The target is a DUF1425 domain-containing protein from Opitutae: MKPNLWLILLASAALAGCATPFRAPEDVSHIKLDTADSRLVRVEKVWLEGKQGHLAVRGYVLKRLNNDDTSGTHLDVTLFDADGRVLRSTVEHFEPRRIPPRFRRPHSASYRVMLDPLPVGTVRIEVRAHEGHHF

The starting antibody Fv, numbered sequentially along each chain, is: VH: QVQLVQSGAEVKKPGASVKVSCKASGYTDTDRGIHWVRQAPGQGLEWMGYIVPGIGYTKYNEKFKGKATMTSDTSASTAYMELSSLRSDDTAVYYCARASPSRGGFFAYWGQGTTVTVSS VL: DIVMTQSPSTLSASVGDRVTITCKASQSISNELAWYQQKPGKAPKLLISDASSLQSGVPSRFSGSGSGTEFTLTISSLQPDDFATYFCQQYYSSDRTFGQGTKLEIK

Predicted complex (target, then binder):
């Protein structure tokens, strides 16, 4: 009956040590998830996942151009507060790094980025594909 | 070019409620918060919380939970703050404020303030 | 909550004086501190962000310094327009807090 009730179970690992599962607060449902494509890669889907007290952002990516090598493409995962301040920024990778042509399987890649601990005040997460290295 | 224009002064009796508005222009990003700041007569500034209009997410200073309710109308580019169960110590000037588009945390833009007076 | 303590609470000075206002944080806030000027009946006006970055249009006689727990606002040569109340504000935490204010009065 509760259709969007991913009861993200995060026990406070920082307070209770590592013996208890980490449970994310229920207010993580408010986090806006944004994507940005690169020339070579489309960030197709993004969602939040809680498992065993750990919060992660996950999703899939697709190759935009069949003949291009995606092994140099990475994902910039950026967490923002309500004012647009960057609370965290990491460079992540999808797997497989070389995305097969559309007629092969798998023709997509996936990513899973651990968010623990989630910075207080996070309201938006952006997963941006990028074929470069300058900020 | 960026402006925050607030509704006019209000005089209320104890126990009533009041809803203050803050209309934004020139800076329409709905993914950024509109903050509310209180200043009681002769006193300093107190951050009350924010609303992120495009998301509908609110964060309140613990002091004002149950007193203040923040809402928005993104089609009107307007944020609202309602104060309930007014008491004489709710008499204050209430500001809306916003960070710049490039840097957050501090408030580059302020409304003119709305004076709320609560008297018997 | 991060408590911001300003000193002095009131400061009397003459045009041309160099004045310093201090803001102390109850814990380290790195450089995430802003200074505001407020005149009676008006909204606060941002002067300085990130402890030392002067806002566009703010006169260069205003400067800020500090990091961690101690911060200063300095006005190198007071002008008549500078008599106002000054507030510091931290944004290291999402729960913003302000100092209690320093009223700068003409003497």
């Amino acid at each position: 009956m509760k259709p969007n009730l991913w009861l993200i179970l995060l026990a406070s690992a920082a307070l209770a040590g590592c013996a208890t599962p980490f449970r994310a607060p229920e207010d993580v449902s408010h986090i806006k998830l944004d994507t940005a494509d690169s020339r070579l890669v489309r960030v197709e889907k993004v969602w939040l996942e809680g498992k065993q007290g750990h919060l992660a952002v996950r999703g899939y990516v697709l190759k935009r151009l069949n003949n291009d090598d995606t092994s140099g493409t990475h994902l910039d995962v950026t967490l923002f507060d309500a004012d647009g301040r960057v609370l965290r920024s990491t460079v992540e990778h999808f797997e497989p790094r070389r995305i097969p042509p559309r007629f092969r399987r798998p023709h997509s890649a996936s990513y899973r980025v651990m968010l623990d601990p989630l910075p207080v005040g996070t309201v938006r997460i952006e997963v941006r594909a990028h074929e470069g290295h300058h900020f | 070019q960026v402006q925050l224009v607030q509704s006019g002064a209000e005089v209320k009796k104890p126990g009533a409620s009041v809803k203050v508005s803050c209309k934004a222009s020139g800076y329409t990003d709905t993914d950024r918060g509109i903050h509310w700041v209180r200043q009681a007569p002769g006193q300093g500034l107190e951050w009350m919380g924010y609303i992120v209009p495009g998301i509908g997410y609110t964060k309140y200073n613990e002091k004002f939970k149950g007193k203040a309710t923040m809402t928005s109308d993104t089609s009107a580019s307007t944020a609202y703050m309602e104060l309930s169960s007014l008491r004489s110590d709710d008499t204050a000037v209430y500001y809306c404020a916003r960070a710049s588009p490039s840097r957050g945390g501090f408030f580059a833009y302020w409304g003119q303030g709305t004076t709320v007076t609560v008297s018997s | 909550d991060i408590v911001m303590t300003q000193s002095p609470s009131t400061l009397s000075a003459s045009v041309g004086d160099r004045v310093t206002i201090t803001c102390k944080a109850s814990q380290s806030i790195s450089n995430e501190l802003a200074w505001y000027q407020q005149k009676p009946g008006k909204a606060p006006k941002l002067l300085i962000s990130d402890a030392s970055s002067l806002q566009s249009g703010v006169p260069s006689r205003f400067s800020g310094s500090g990091s961690g727990t101690e911060f200063t606002l300095t006005i190198s040569s007071l002008q008549p327009d500078d008599f106002a109340t000054y507030f510091c504000q931290q944004y290291y935490s999402s729960d913003r807090t302000f100092g209690q204010g320093t009223k700068l009065e003409i003497k």

All structures and binding effects here are computed predictions that would need confirming by experiment.

Would a colleague be right to expect light-chain Y91G to bind more poorly than the starting design, our baseline? No, predicted binding is comparable, and the baseline stays. Tyrosine and glycine both hydrogen-bond to target Arg85 through their backbone, which probably makes the ring dispensable.

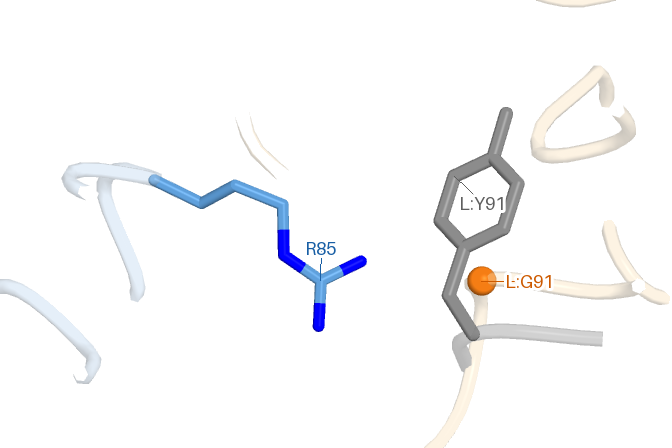
Light-chain Y91G beside target Arg85, with the old side chain gray, the new orange and target residues blue. Each close-up shows one of several predicted models, with close polar atoms joined by dashes; the text follows the consensus of the predictions, so the two can differ.

How should heavy-chain D31Q rank against the baseline? Far below it in predicted binding. Asp31, in CDR-H1, forms a salt bridge with target Lys32, although it also lies near the like-charged target Asp34. The mutant cannot be placed reliably on the target, but losing the attraction to lysine is a plausible cause.

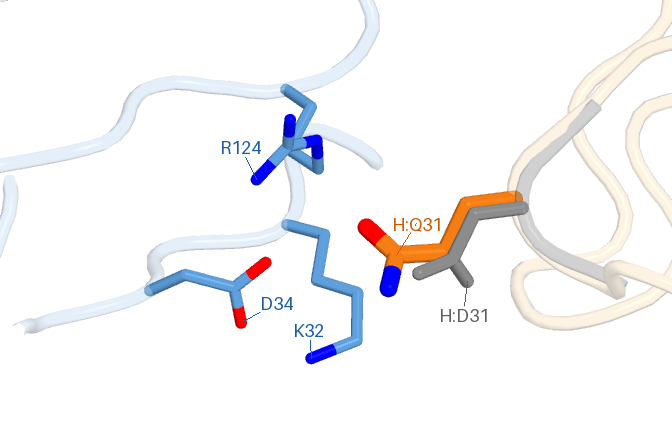
Heavy-chain D31Q with target Lys32, Asp34 and Arg124.

If the baseline acquires heavy-chain A99L, which way does binding move? Sharply downward, the prediction says. Ala99, in CDR-H3, rests against target Asp83. No dependable complex emerges with leucine, whose bulk may crowd that aspartate.

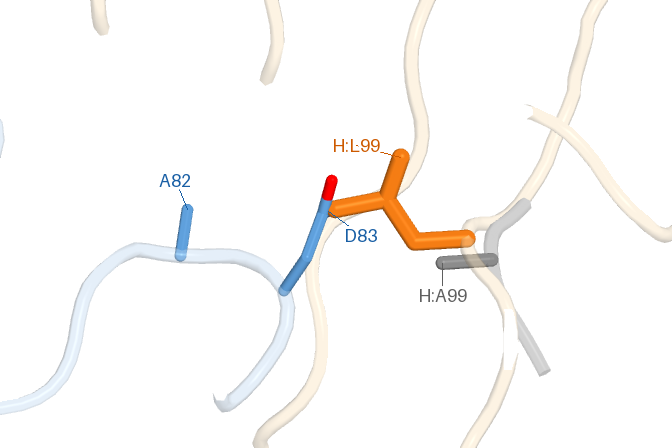
Heavy-chain A99L overlaid on the baseline pose, with target Ala82 and Asp83.

Say we introduce heavy-chain V52T/I55V/A99P: gain, loss or no real change? A large predicted loss. In the baseline, Val52 touches target Ala82, Ile55 lies against target His30, Lys32 and Val123, and Ala99 meets target Asp83. The mutant's placement is uncertain, and the effects of added polarity, a shorter side chain and a constrained backbone cannot be separated.

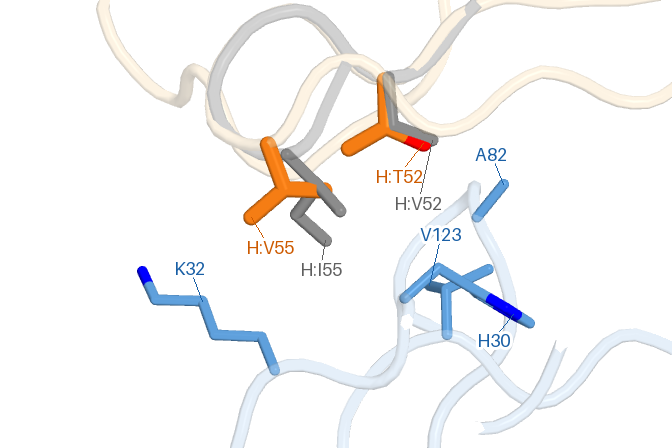
Heavy-chain V52T/I55V overlaid on the baseline pose, with target His30, Lys32, Ala82 and Val123.

What is the verdict on light-chain Y91T? Neutral: predicted binding is about the same, and the replacement is not kept. Threonine preserves the backbone hydrogen bond to target Arg85, again suggesting that this CDR-L3 side chain matters little.

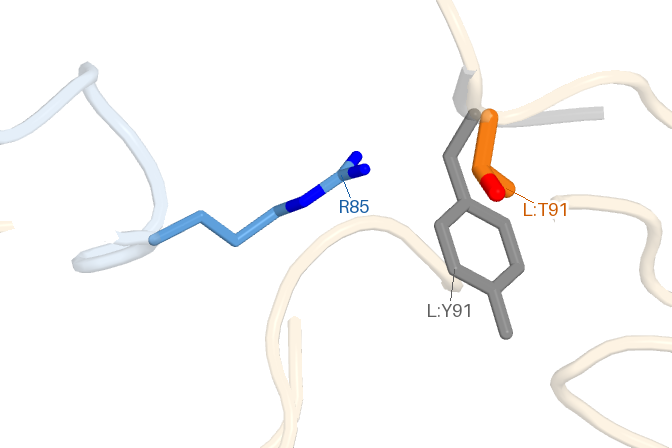
Light-chain Y91T with target Arg85.

Is binding preserved with heavy-chain G54S? It is predicted to improve, and this mutant becomes the baseline. Gly54, in CDR-H2, has no consistent target contact, while serine just grazes target Lys32. So faint a contact does not explain the gain.

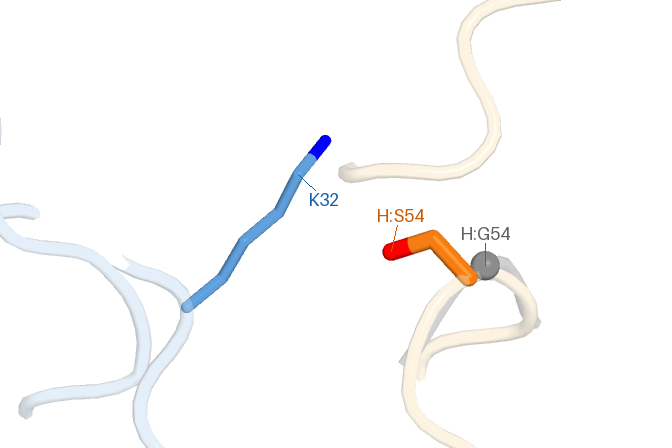
Heavy-chain G54S with target Lys32.

Would a colleague be right that heavy-chain D31G/I55T/Y57P changes binding? Yes, it is predicted to be far weaker, with no convincing bound arrangement. The replacements remove the charge facing target Lys32, put a polar group where Ile55 meets target His30 and Lys32, and take away the aromatic ring lying against target His30 and Val123. Any of these could contribute.

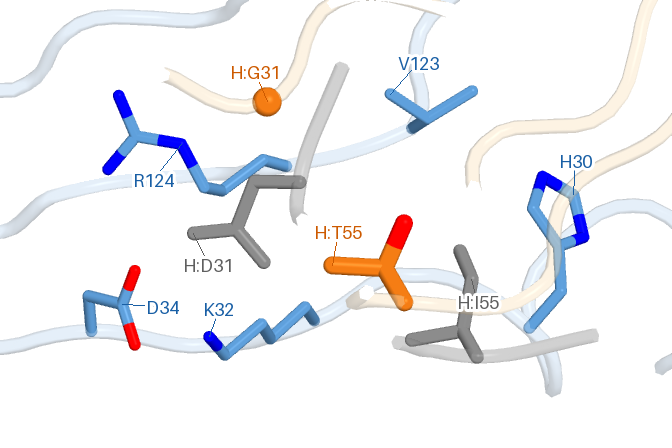
Heavy-chain D31G/I55T overlaid on the baseline pose, with target His30, Lys32, Asp34, Val123 and Arg124.

Where does heavy-chain D31W rank? Far below the baseline in computed binding. Tryptophan cannot reproduce the salt bridge to target Lys32, and its bulk may fit poorly among charged neighbours. The modelled complex is too uncertain to show new contacts.

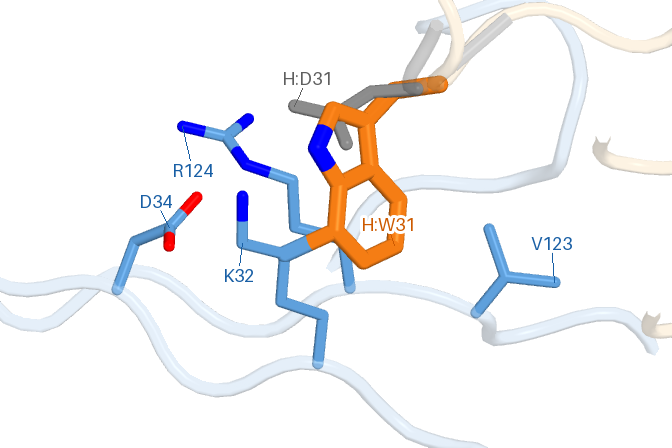
Heavy-chain D31W with target Lys32, Asp34, Val123 and Arg124.

If the baseline acquires light-chain S93G, which way does binding move? Upward in the prediction, so it joins heavy-chain G54S in the baseline. Ser93 makes no lasting target contact, whereas glycine's backbone hydrogen-bonds to target Arg85. Its flexibility may let CDR-L3 turn toward the arginine.

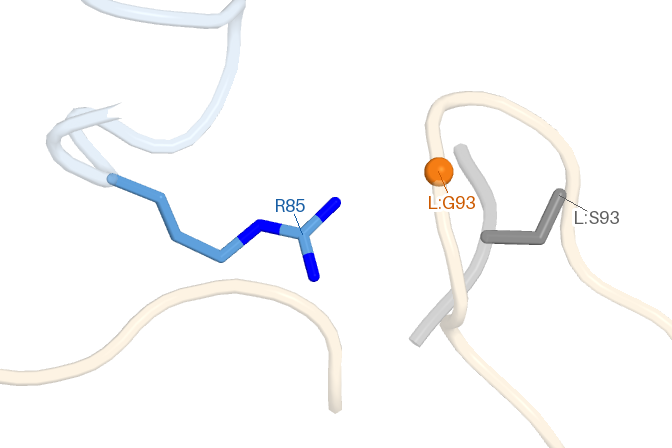
Light-chain S93G with target Arg85.

Say we combine heavy-chain V52A with light-chain Y91N/G93L: gain, loss or no real change? A large computed loss, leaving no trustworthy pose. Alanine offers target Ala82 less surface than valine, and the light-chain replacements alter positions whose backbones hold target Arg85. Leucine may undo the flexibility of Gly93, but this mutant cannot isolate that.

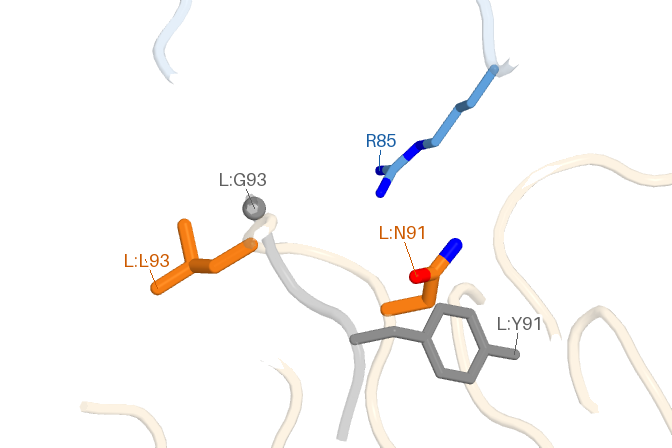
Light-chain Y91N/G93L with target Arg85.

What is the verdict on heavy-chain G105F? Unfavourable, with much weaker binding predicted. The backbone of Gly105, in CDR-H3, hydrogen-bonds to target Asp83. A phenyl ring may obstruct that approach or reshape the loop, though the mutant gives no reliable structure to check.

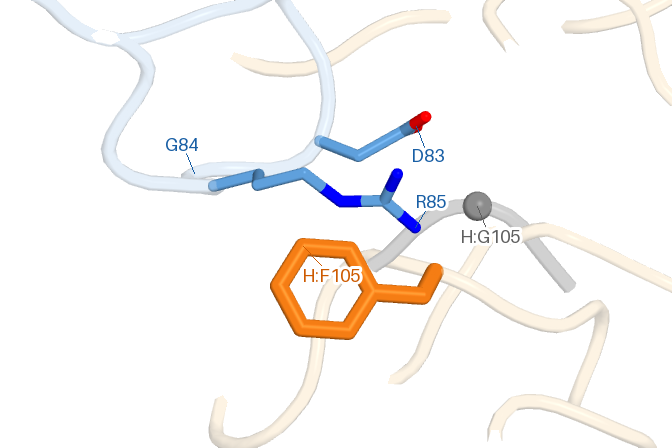
Heavy-chain G105F with target Asp83, Gly84 and Arg85.

Is binding preserved with heavy-chain G33A/R103S plus light-chain Y91G? Preserved and improved, by prediction, and all three enter the baseline. Ala33 keeps glycine's backbone hydrogen bond with target Ala82 and now also nestles against it. Position 103 has no stable target contact before or after, and light-chain Gly91 still holds target Arg85.

Elsewhere, heavy-chain Asp31 gains a salt bridge with target Arg124, while heavy-chain Arg32 loses touch with target Gly84, and heavy-chain Ala99 and Gly105 lose their contacts with target Asp83. Alanine's added methyl is a tempting explanation, since Y91G alone is neutral in the starting design, but the credit belongs to the combination.

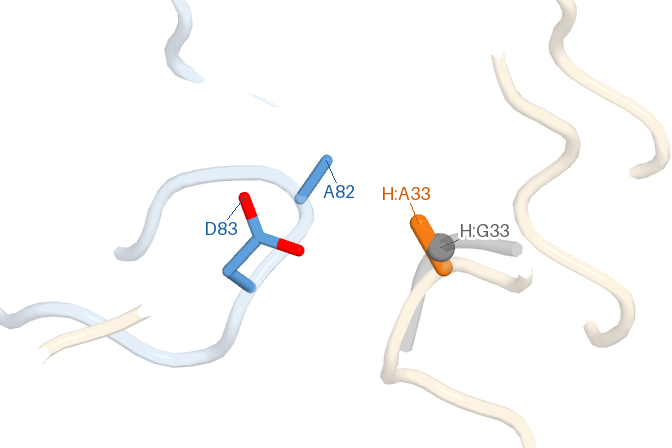
Heavy-chain G33A with target Ala82 and Asp83.

Would a colleague be right that light-chain R96H changes binding? Yes, it is predicted to weaken. Arg96 forms a salt bridge with target Asp83, which the shorter, mostly neutral histidine scarcely reaches. The bond from light-chain Gly93 to target Arg85 also disappears. Arginine's attraction to Asp83 apparently outweighs any repulsion from nearby Arg85.

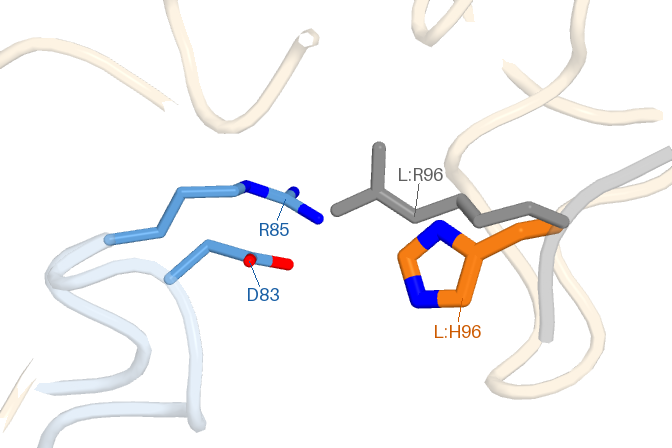
Light-chain R96H with target Asp83 and Arg85.

How should heavy-chain R32L rank? Level with the baseline in predicted binding, so arginine stays. Leucine still lies against target Asp83 but gives up arginine's hydrogen bond to that residue's backbone, suggesting that the bond adds little overall.

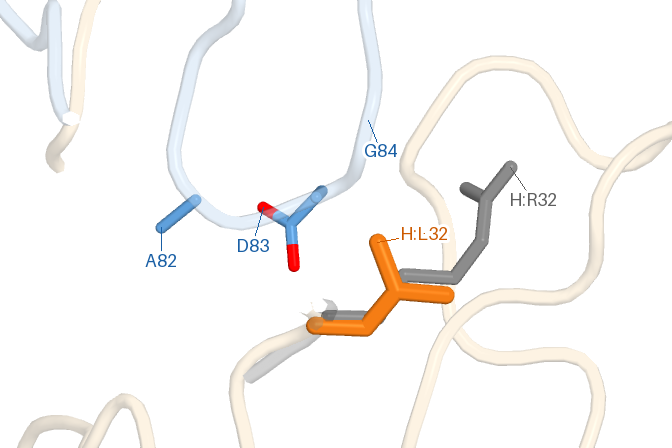
Heavy-chain R32L with target Ala82, Asp83 and Gly84.

If the baseline acquires heavy-chain Y50V, where does binding go? Steeply downward in the prediction. Tyr50, in CDR-H2, presses against target Ala82. Valine is probably too short to cover that small nonpolar residue, and the mutant has no well-defined position on the target.

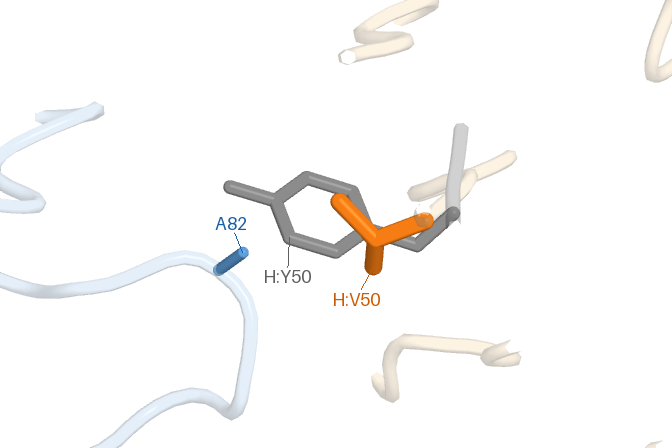
Heavy-chain Y50V with target Ala82.

Say we combine heavy-chain R32Y/Y57R with light-chain R96E: gain, loss or no real change? A large predicted loss, without a credible complex. Glutamate puts a negative charge where arginine pairs with target Asp83, so repulsion is plausible. However, the other replacements also alter residues touching target Asp83, His30 and Val123, so the cause stays unresolved.

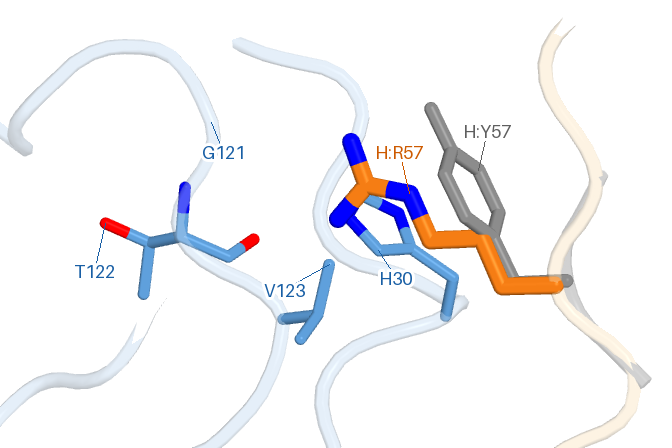
Heavy-chain Y57R overlaid on the baseline pose, with target His30, Gly121, Thr122 and Val123.

What is the verdict on heavy-chain D31Y? Unfavourable, with weaker binding expected. Tyrosine still leans on target Arg124 but loses aspartate's salt bridges to it and to target Lys32. Together with the glutamine and tryptophan mutants, this points to a preference for negative charge here.

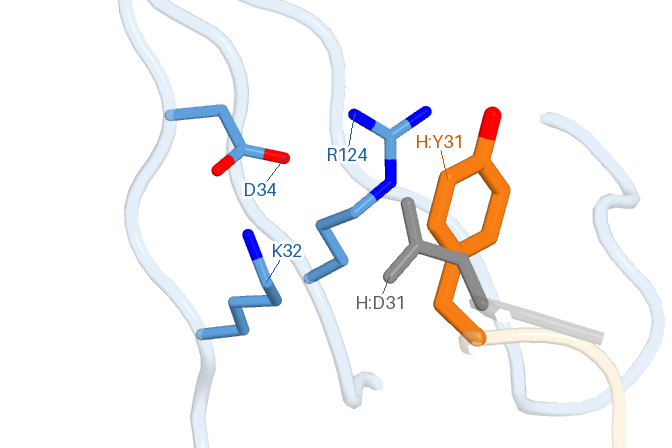
Heavy-chain D31Y with target Lys32, Asp34 and Arg124.

The best design carries heavy-chain G33A/G54S/R103S and light-chain Y91G/S93G. It is predicted to bind far better than the start, with a confidently modelled interface.

Its sequence is: VH: QVQLVQSGAEVKKPGASVKVSCKASGYTDTDRAIHWVRQAPGQGLEWMGYIVPSIGYTKYNEKFKGKATMTSDTSASTAYMELSSLRSDDTAVYYCARASPSSGGFFAYWGQGTTVTVSS VL: DIVMTQSPSTLSASVGDRVTITCKASQSISNELAWYQQKPGKAPKLLISDASSLQSGVPSRFSGSGSGTEFTLTISSLQPDDFATYFCQQGYGSDRTFGQGTKLEIK

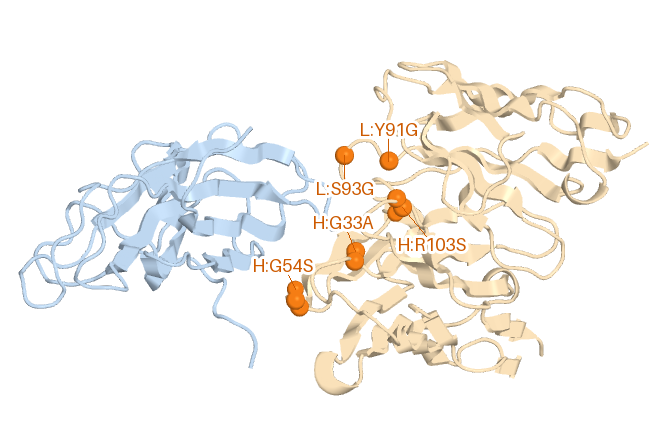
The final complex, with the target pale blue, the binder pale orange and side chains that differ from the start as orange spheres.

The predictions favour a binder that surrounds the target loop from Ala82 to Arg85. Target Ala82 suits the aromatic and small nonpolar side chains of heavy-chain Tyr50, Val52 and Ala33. Target Asp83 takes a positive partner in light-chain Arg96 and a hydrogen bond from heavy-chain His35, while target Arg85 meets light-chain Glu32 and the backbones of light-chain Gly91 and Gly93. His35 and Glu32 are never replaced, so their importance is untested. Glycine is preferred to serine at light-chain 93, whereas light-chain 91 also accepts tyrosine or threonine, and heavy-chain 32 tolerates leucine.

Beside that loop, the predictions favour acidic heavy-chain Asp31 facing target Lys32 and Arg124 on the strands, and serine over glycine at heavy-chain 54. Heavy-chain Ile55 and Tyr57 cover target Lys32, His30 and Val123, though neither is tested alone. The changes to avoid are removing the charge of heavy-chain Asp31 or light-chain Arg96, shrinking heavy-chain Tyr50, and adding bulk at heavy-chain 99 or 105.